Student: The target is a DUF7683 domain-containing protein from Bacteroidota, possibly a single domain of it, and the binder is a nanobody.

Target sequence: METEVQRLISWFDKETDSLISEYNIEVLISLDELKTIFDPYPDDPLMYMVYDISPEIGVSLNKYFPFSFDFEKYSYQLDCFTAGT

Starting nanobody: QVQLVETGGGLVQTGGSLRLSCKASGRTRIIKTVGWFRQAPGKERDFVAKILWRGGSTTYADSVKGRFTISRDNASNMVYLLMNNLKPEDTAVYYCAAGIYTPGDGLRPEEYDYWGQGTQVTVSS

Predicted structure:
Amino acid sequence: METEVQRLISWFDKETDSLISEYNIEVLISLDELKTIFDPYPDDPLMYMVYDISPEIGVSLNKYFPFSFDFEKYSYQLDCFTAGT
Amino acid sequence: QVQLVETGGGLVQTGGSLRLSCKASGRTRIIKTVGWFRQAPGKERDFVAKILWRGGSTTYADSVKGRFTISRDNASNMVYLLMNNLKPEDTAVYYCAAGIYTPGDGLRPEEYDYWGQGTQVTVSS
């Protein structure tokens, strides 16, 4: 099965700006559900850009899957990548 | 929201080497791809090389494969283009560009959202 993009949460240390880890959420939440939560930019209807995850967005995401956010320590974002060309 | 500044251009003899640098600043976490393009006078802006921000995969134009190397320093938001075995045909203004969308093939200038002002590379015989 050909998959064009995979979506993930990535988070960064707020003091050092270093990437801590990533969590692939492709099988946990659909693009349509993400669009409802993030209200994507008008020129990015497929959500190919990076989106910051605020605490309010974190609560909404937790309705679909469990995830332990620590917004005091980390900055979170929704990202995606392609597996091919 | 992203600024790019190229440095390292100059005059070099055929067979010589240069290393170009691209400093990214601002909201650099949104960058998906960095590419180098070049434009000779009267020509279109041509793809040289790109590197994916995630994973570091690289792609090169056929005309520079084996001679040029693109690399990234994760800690400093620097992207480099090491140019070896330079030829007069490599004479151009070199531009660093950043794309913020998950790319298609990343080979066309239109796929890039932010651009540096360019640095001149002149290769003399």

How does this design sit?

Tutor: All structures and effects on binding here are inferred by computation, not observed. Numbering is sequential along each chain.

The nanobody covers several target strands and neighboring loops. In CDR1, Arg27 forms a salt bridge with target Asp52, Arg29 meets Phe12 and Asp17, and Ile30 rests on Val50. Binder Lys32 pairs with Asp79 and hydrogen-bonds to the backbone of Tyr48 and Cys80. In CDR2, Arg54 reaches target Glu22 and Phe81. CDR3 lays Ile100, Tyr101 and Thr102 around target Tyr48 and Met49.

Student: Call the best design so far the parent, and compare each candidate with it. What does G55R+S57G do, where neither original residue steadily touches the target?

Tutor: Predicted affinity is much higher, and this becomes the parent. Arg55 pairs with target Glu22, lies against Phe81 and Thr85, and hydrogen-bonds to the Thr85 backbone. Binder Arg29 and Arg54 gain contacts, while Lys32 loses its salt bridge and Tyr101 its bond to target Asp43. Gly57 makes no steady contact, so Arg55 seems the likelier contributor, though the mutations are not separated.

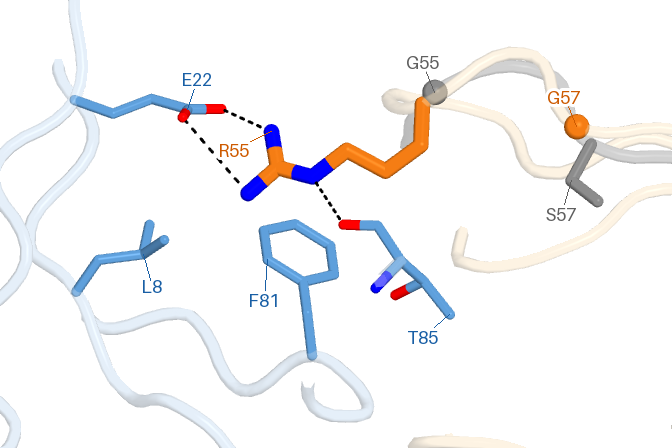
G55R+S57G, with old side chains gray, new ones orange, and target Leu8, Glu22, Phe81 and Thr85 blue. The close-ups each come from a single predicted structure, whose polar contacts are dashed; a bond that most other predictions lack is treated as absent in the text.

Student: What about I100P+P103T? Ile100 rests on target Met49, and Pro103 grazes Thr82.

Tutor: The calculation disfavors it. Pro100 still meets Met49 and Thr103 reaches target Tyr48, but binder Thr102 loses its backbone-to-backbone hydrogen bond with Tyr48. Relocating a proline may distort the loop.

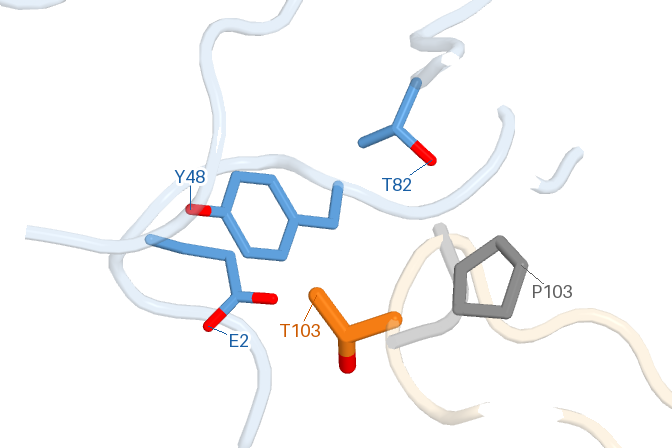
P103T beside target Glu2, Tyr48 and Thr82.

Student: Arg54 now touches target Ser10, Leu19 and Phe81 and pairs with Glu22 and Asp79. How does R54K fare?

Tutor: Predicted affinity is lower. Lysine keeps Asp79 but trades the rest for target Phe12 and Gln77, and binder Arg27 loses its salt bridge. Charge alone apparently cannot replace arginine's broad guanidinium group.

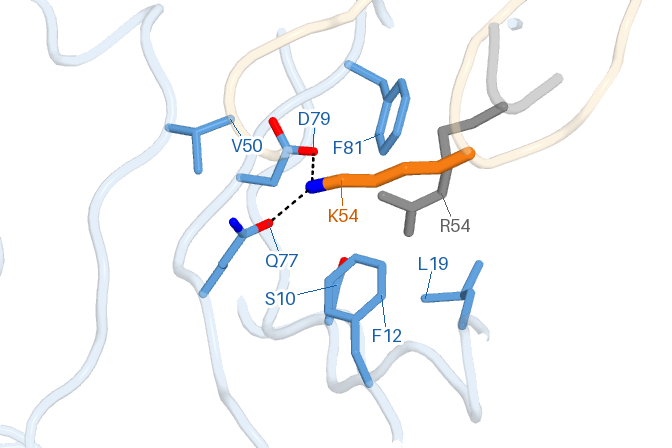
R54K among target Ser10, Phe12, Gln77 and Asp79.

Student: And R29Y? Arg29 lies on target Phe12, pairs with Asp17 and bonds through its backbone to Gln77.

Tutor: It is predicted to be very damaging. Tyr29 leaves those partners for target Asp52, and binder Arg27 and Ile30 lose their contacts. The ring may fit poorly and displace CDR1.

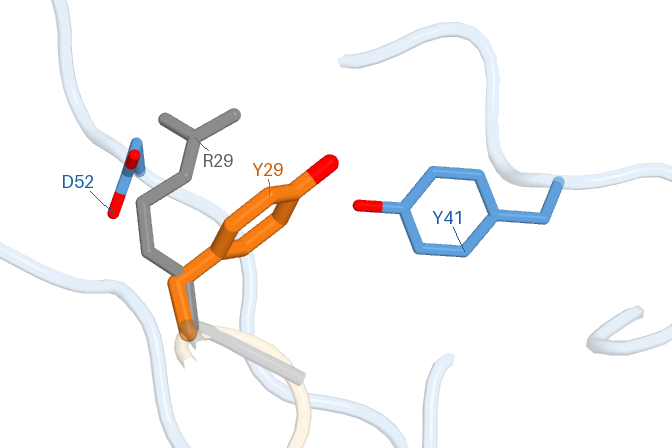
R29Y near target Tyr41 and Asp52, with the old binder overlaid on the new pose.

Student: Tyr101 leans on target Asp44, Tyr48 and Met49. What happens with Y101V?

Tutor: It is predicted to be tolerated, with no clear gain, so the parent stays. Valine retains Tyr48 and Met49, suggesting that the ring and its Asp44 contact are dispensable.

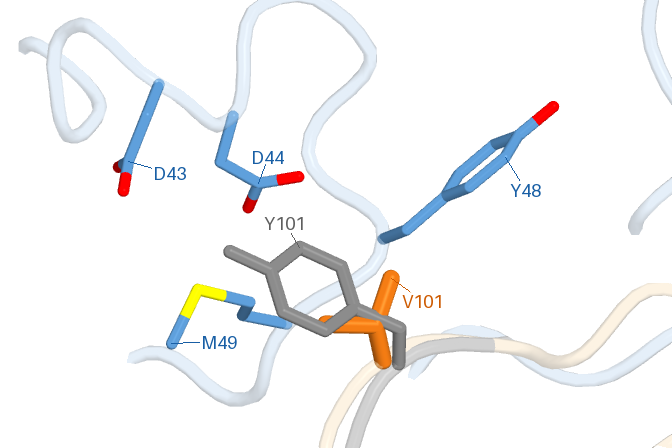
Y101V beside target Asp43, Asp44, Tyr48 and Met49.

Student: What of T102V? Thr102 hydrogen-bonds to the backbone of target Tyr48 and Cys80 and sits against Tyr48 and Phe81.

Tutor: This candidate is favored by the calculation and becomes the parent. Val102 keeps the backbone-to-backbone bond with Tyr48 and nestles against target Val5, Tyr48 and Cys80. Replacing a hydroxyl with a methyl preserves the branched shape and probably suits these largely nonpolar neighbors.

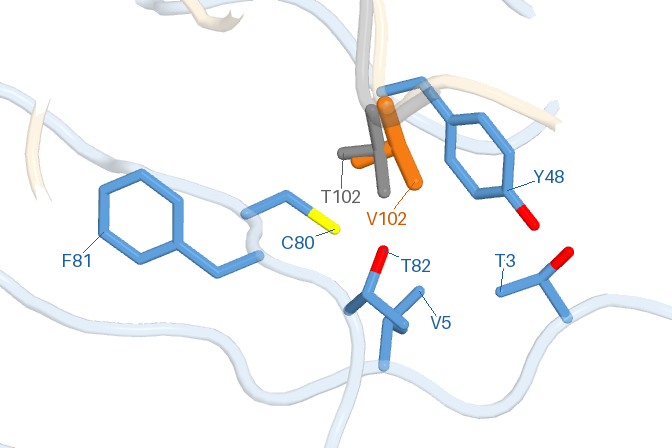
T102V among target Val5, Tyr48, Cys80 and Phe81.

Student: Lys32 bonds to the backbone of target Tyr48 and Cys80, while Leu52 touches Thr85. How about K32Y+L52I?

Tutor: Predicted affinity is much lower. Tyr32 turns to target Phe81 and Thr82, Ile52 has no steady partner, and binder Val102 loses its backbone bond and its contact with Val5. Tyrosine may crowd CDR3, but either mutation could be responsible.

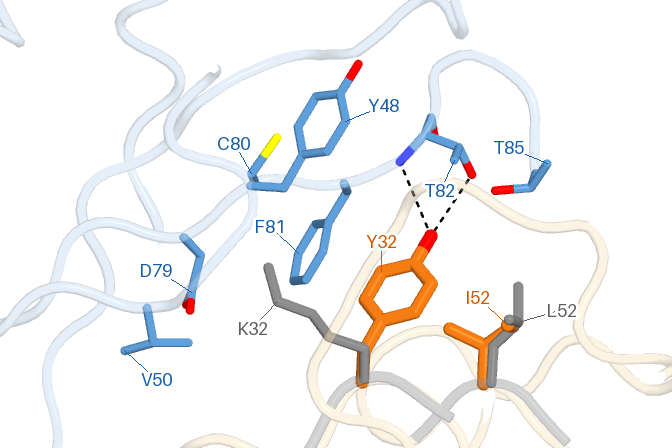
K32Y+L52I with target Tyr48, Cys80, Phe81, Thr82 and Thr85.

Student: What does R29Y+L52R do? Arg29 holds target Phe12, Asp17 and Gln77, and Leu52 meets Thr85.

Tutor: The calculation strongly disfavors it. The nanobody cannot be placed reliably, so there are no contacts to interpret. R29Y alone is predicted to damage an earlier parent, and the share due to L52R is unknown.

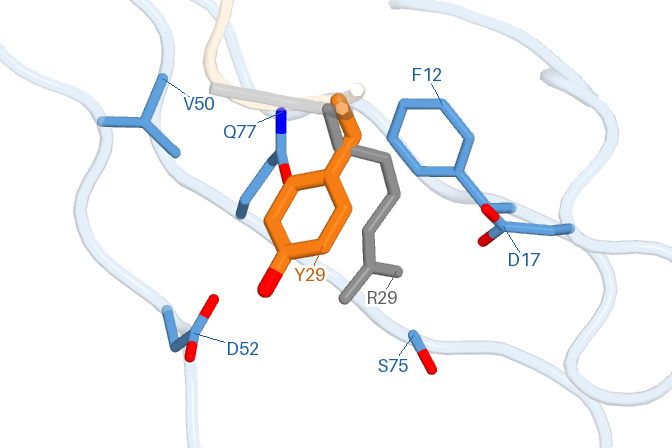
R29Y near target Phe12, Asp17 and Gln77, with the candidate overlaid on the earlier design's pose.

Student: And I30Y, where isoleucine rests on target Val50?

Tutor: Predicted affinity is about unchanged, and the parent stays. Tyr30 keeps Val50 and hydrogen-bonds to target Asp52, while binder Arg27 loses its salt bridge there. The gain and loss may cancel.

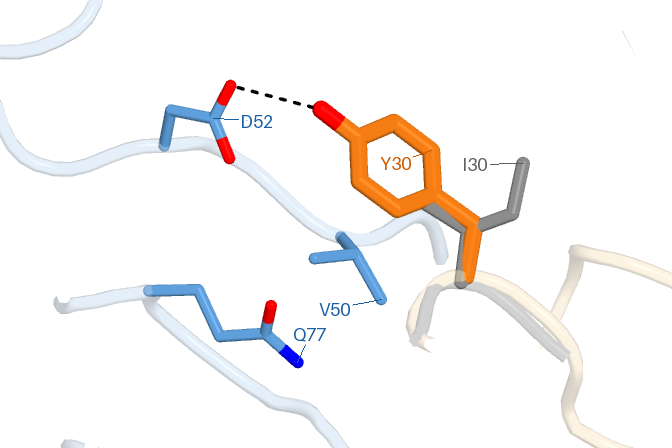
I30Y beside target Val50, Asp52 and Gln77.

Student: Tyr101 still lies against target Asp44, Tyr48 and Met49. What about Y101R?

Tutor: It is predicted to be advantageous and is carried forward. Arg101 keeps Tyr48 and Met49, while binder Lys32 loses its bond to Tyr48. These contacts do not explain the gain. Attraction to nearby target Asp43 and Asp44 is plausible, although no salt bridge appears.

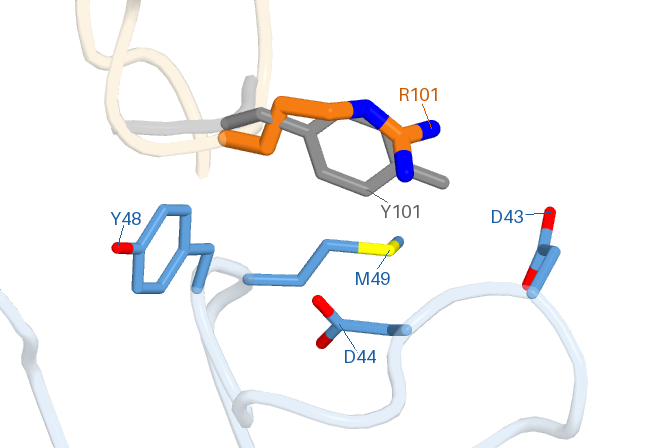
Y101R with target Asp43, Asp44, Tyr48 and Met49.

Student: With Arg101 on target Tyr48 and Met49, how does R101F compare?

Tutor: Predicted affinity falls, even though phenylalanine keeps both, adds target Asp44 and restores binder Lys32's lost bond. That fits the idea that positive charge helps here more than extra packing.

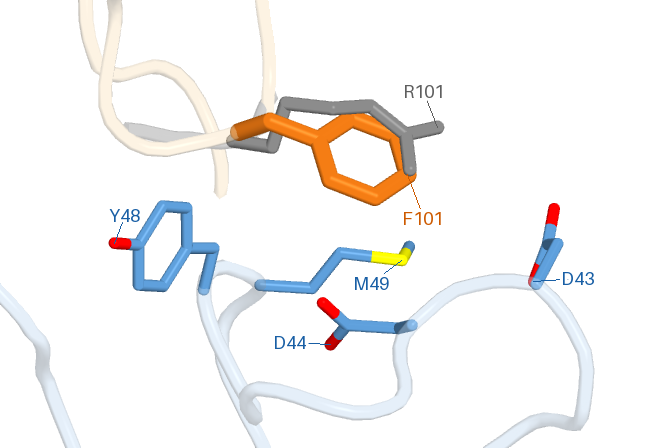
R101F near target Asp43, Asp44, Tyr48 and Met49.

Student: What about R27Y+K32R? Arg27 pairs with target Asp52, and Lys32 bonds to the Cys80 backbone.

Tutor: The pair is disfavored by the calculation. Tyr27 offers Asp52 a neutral hydrogen bond, and Arg32 leaves Cys80 for target Asp79 and Phe81. Losing either the original salt bridge or the backbone bond could account for it.

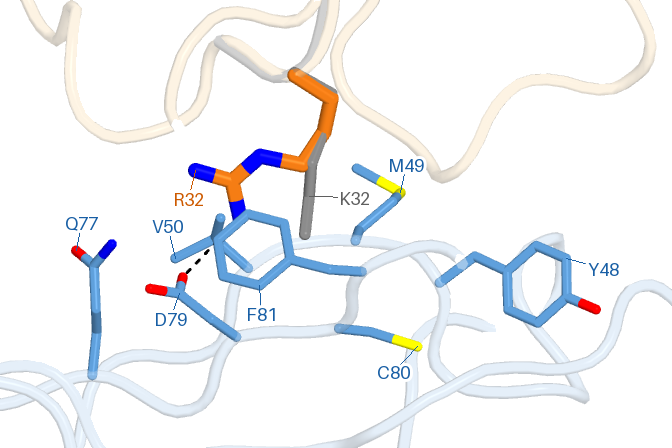
K32R among target Tyr48, Asp79, Cys80 and Phe81.

Student: Arg55 pairs with target Glu22 and lies on Phe81. What follows from R55F?

Tutor: It is predicted to be damaging. Phe55 touches target Phe81 and Thr85, but that packing apparently cannot repay the lost salt bridge.

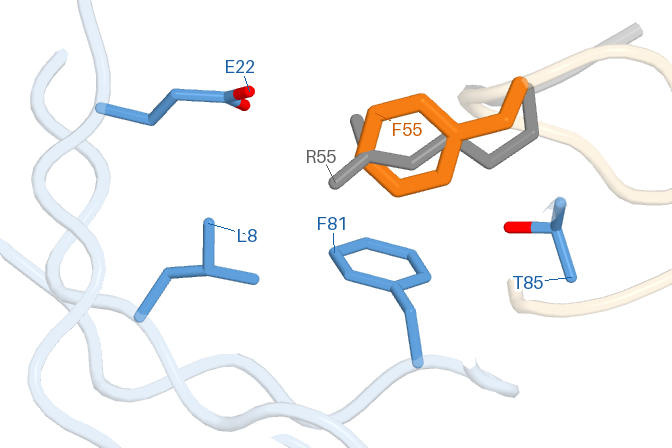
R55F beside target Glu22, Phe81 and Thr85.

Student: And R54H, where arginine spans target Ser10, Leu19, Glu22, Asp79 and Phe81?

Tutor: Predicted affinity drops sharply. His54 retains only Phe81, and binder Arg29 loses its backbone bond to target Gln77. Histidine, shorter and mostly neutral, probably cannot bridge the acids.

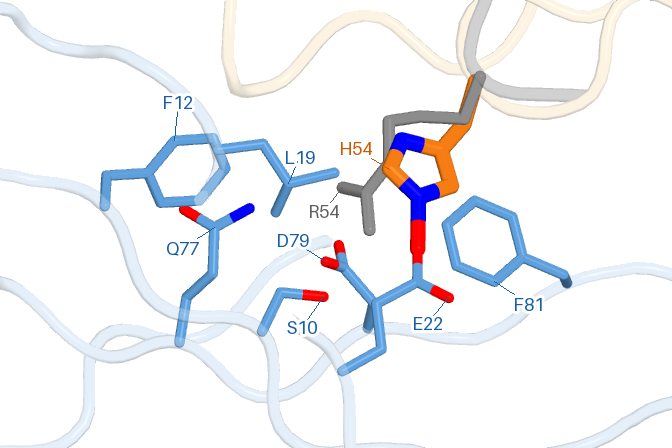
R54H among target Ser10, Leu19, Glu22, Asp79 and Phe81.

Student: Starting from those same arginine contacts, what does R54K do in the current parent?

Tutor: Here it is strongly disfavored by the calculation. Lys54 keeps target Ser10, Glu22 and Asp79 but loses Leu19 and Phe81, and binder Arg29 trades target Gln77 for Ser75. Since the salt bridges survive, arginine's shape and packing seem to matter too.

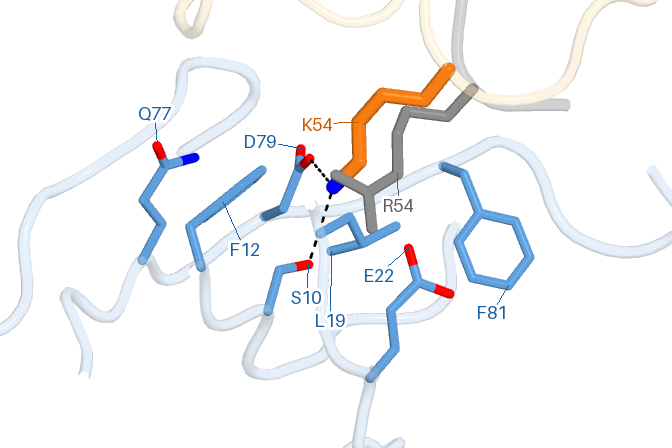
R54K with target Ser10, Leu19, Glu22, Asp79 and Phe81.

Student: How about R29V+R55K? Arg29 engages target Phe12, Asp17 and Gln77, and Arg55 engages Glu22 and Phe81.

Tutor: Predicted affinity is far lower. Val29 only brushes target Val50, Asp52 and Gln77, while Lys55 keeps the Glu22 salt bridge but leaves Phe81. Both sites lose contacts, so neither mutation can take the blame alone.

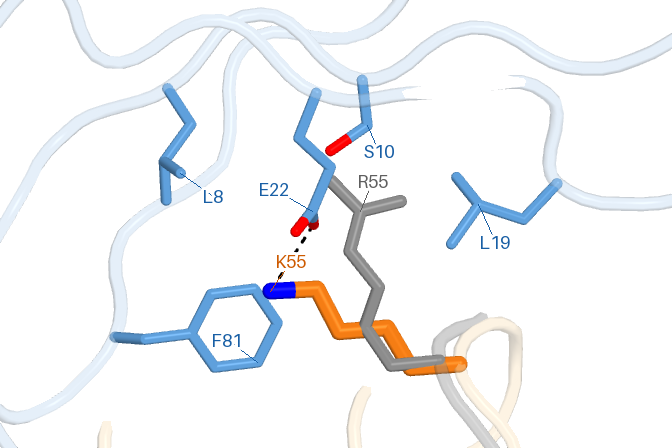
R55K near target Glu22 and Phe81, with the old binder overlaid on the new pose.

Student: What if R55W replaces the arginine on target Glu22 and Phe81?

Tutor: That is predicted to be severely damaging. Trp55 loses both partners and touches only target Thr85. The indole lacks charge and may be too bulky to settle against Phe81.

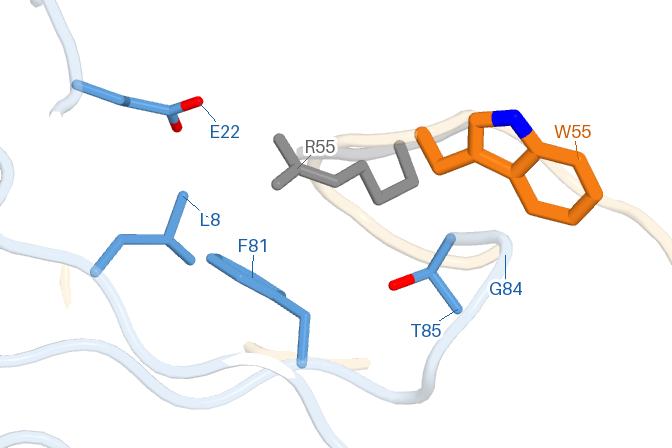
R55W beside target Glu22, Phe81, Gly84 and Thr85.

Student: And R54M, given arginine's links to target Ser10, Leu19, Glu22, Asp79 and Phe81?

Tutor: The calculation heavily disfavors it. Methionine merely skims Leu19, Glu22 and Asp79. A long side chain without charge or hydrogen-bond donors seems ill suited to this acidic site.

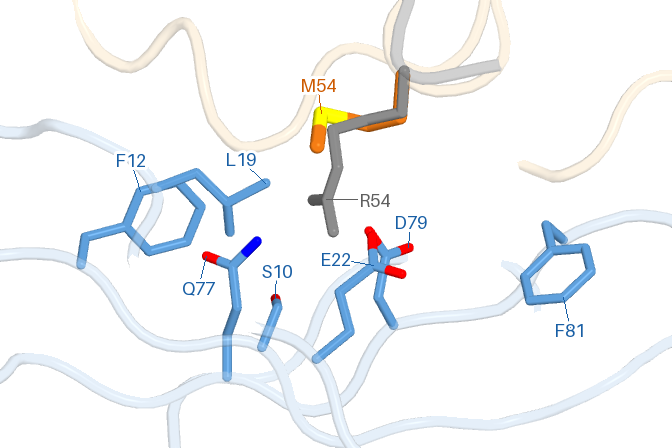
R54M among target Leu19, Glu22, Asp79 and Phe81.

Student: What about R29N, where arginine meets target Phe12, Asp17 and Gln77?

Tutor: It is predicted to be tolerated, about level with the parent, which stays. Asn29 loses Asp17 but preserves the Phe12 contact and the backbone bond to Gln77. Those may matter more than the salt bridge, since the modelled Tyr29 and Val29 lack both.

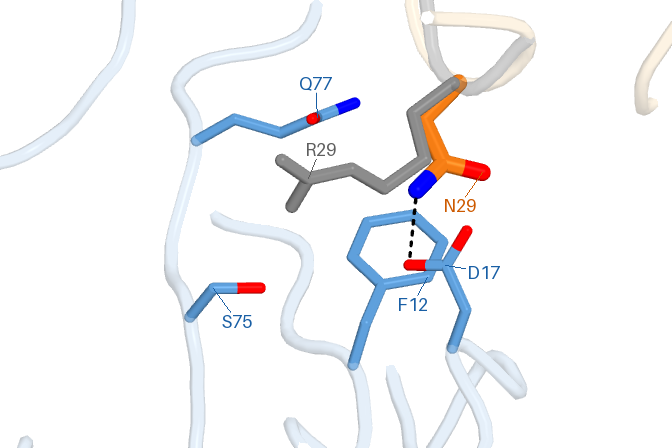
R29N beside target Phe12, Asp17, Ser75 and Gln77.

Student: Which design comes out best overall?

Tutor: The one carrying G55R+S57G+Y101R+T102V. Its predicted affinity is much higher than the starting design's, and its interface is modelled with confidence.

Final sequence: QVQLVETGGGLVQTGGSLRLSCKASGRTRIIKTVGWFRQAPGKERDFVAKILWRRGGTTYADSVKGRFTISRDNASNMVYLLMNNLKPEDTAVYYCAAGIRVPGDGLRPEEYDYWGQGTQVTVSS

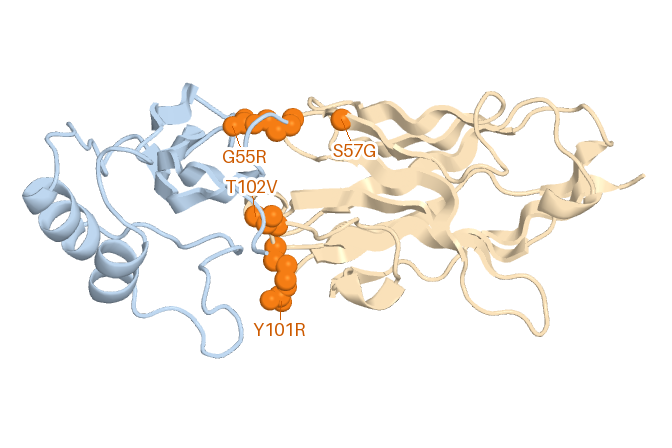
The whole final complex, with the target pale blue, the binder pale orange and side chains that differ from the start as orange spheres.

Student: So what does this target want from a binder?

Tutor: The predictions favor positive side chains that also pack well. Binder Arg54 is the clearest case, joining target Glu22 and Asp79 while lying against Leu19 and Phe81, and Arg55 reinforces it at Glu22 and Phe81. In CDR3, they favor arginine at 101, near the target's acidic loop, and a small nonpolar valine at 102, with its backbone bonded to target Tyr48.

In CDR1, position 29 accepts arginine or asparagine, both holding target Phe12 and Gln77, and position 30 accepts isoleucine or tyrosine over Val50. The predictions also support keeping binder Arg27 and Lys32, though only through paired mutations.

They argue against lysine, histidine or methionine at binder position 54, aromatic rings at 55, tyrosine at 29, and mutations that cost CDR3 its backbone bond to the target.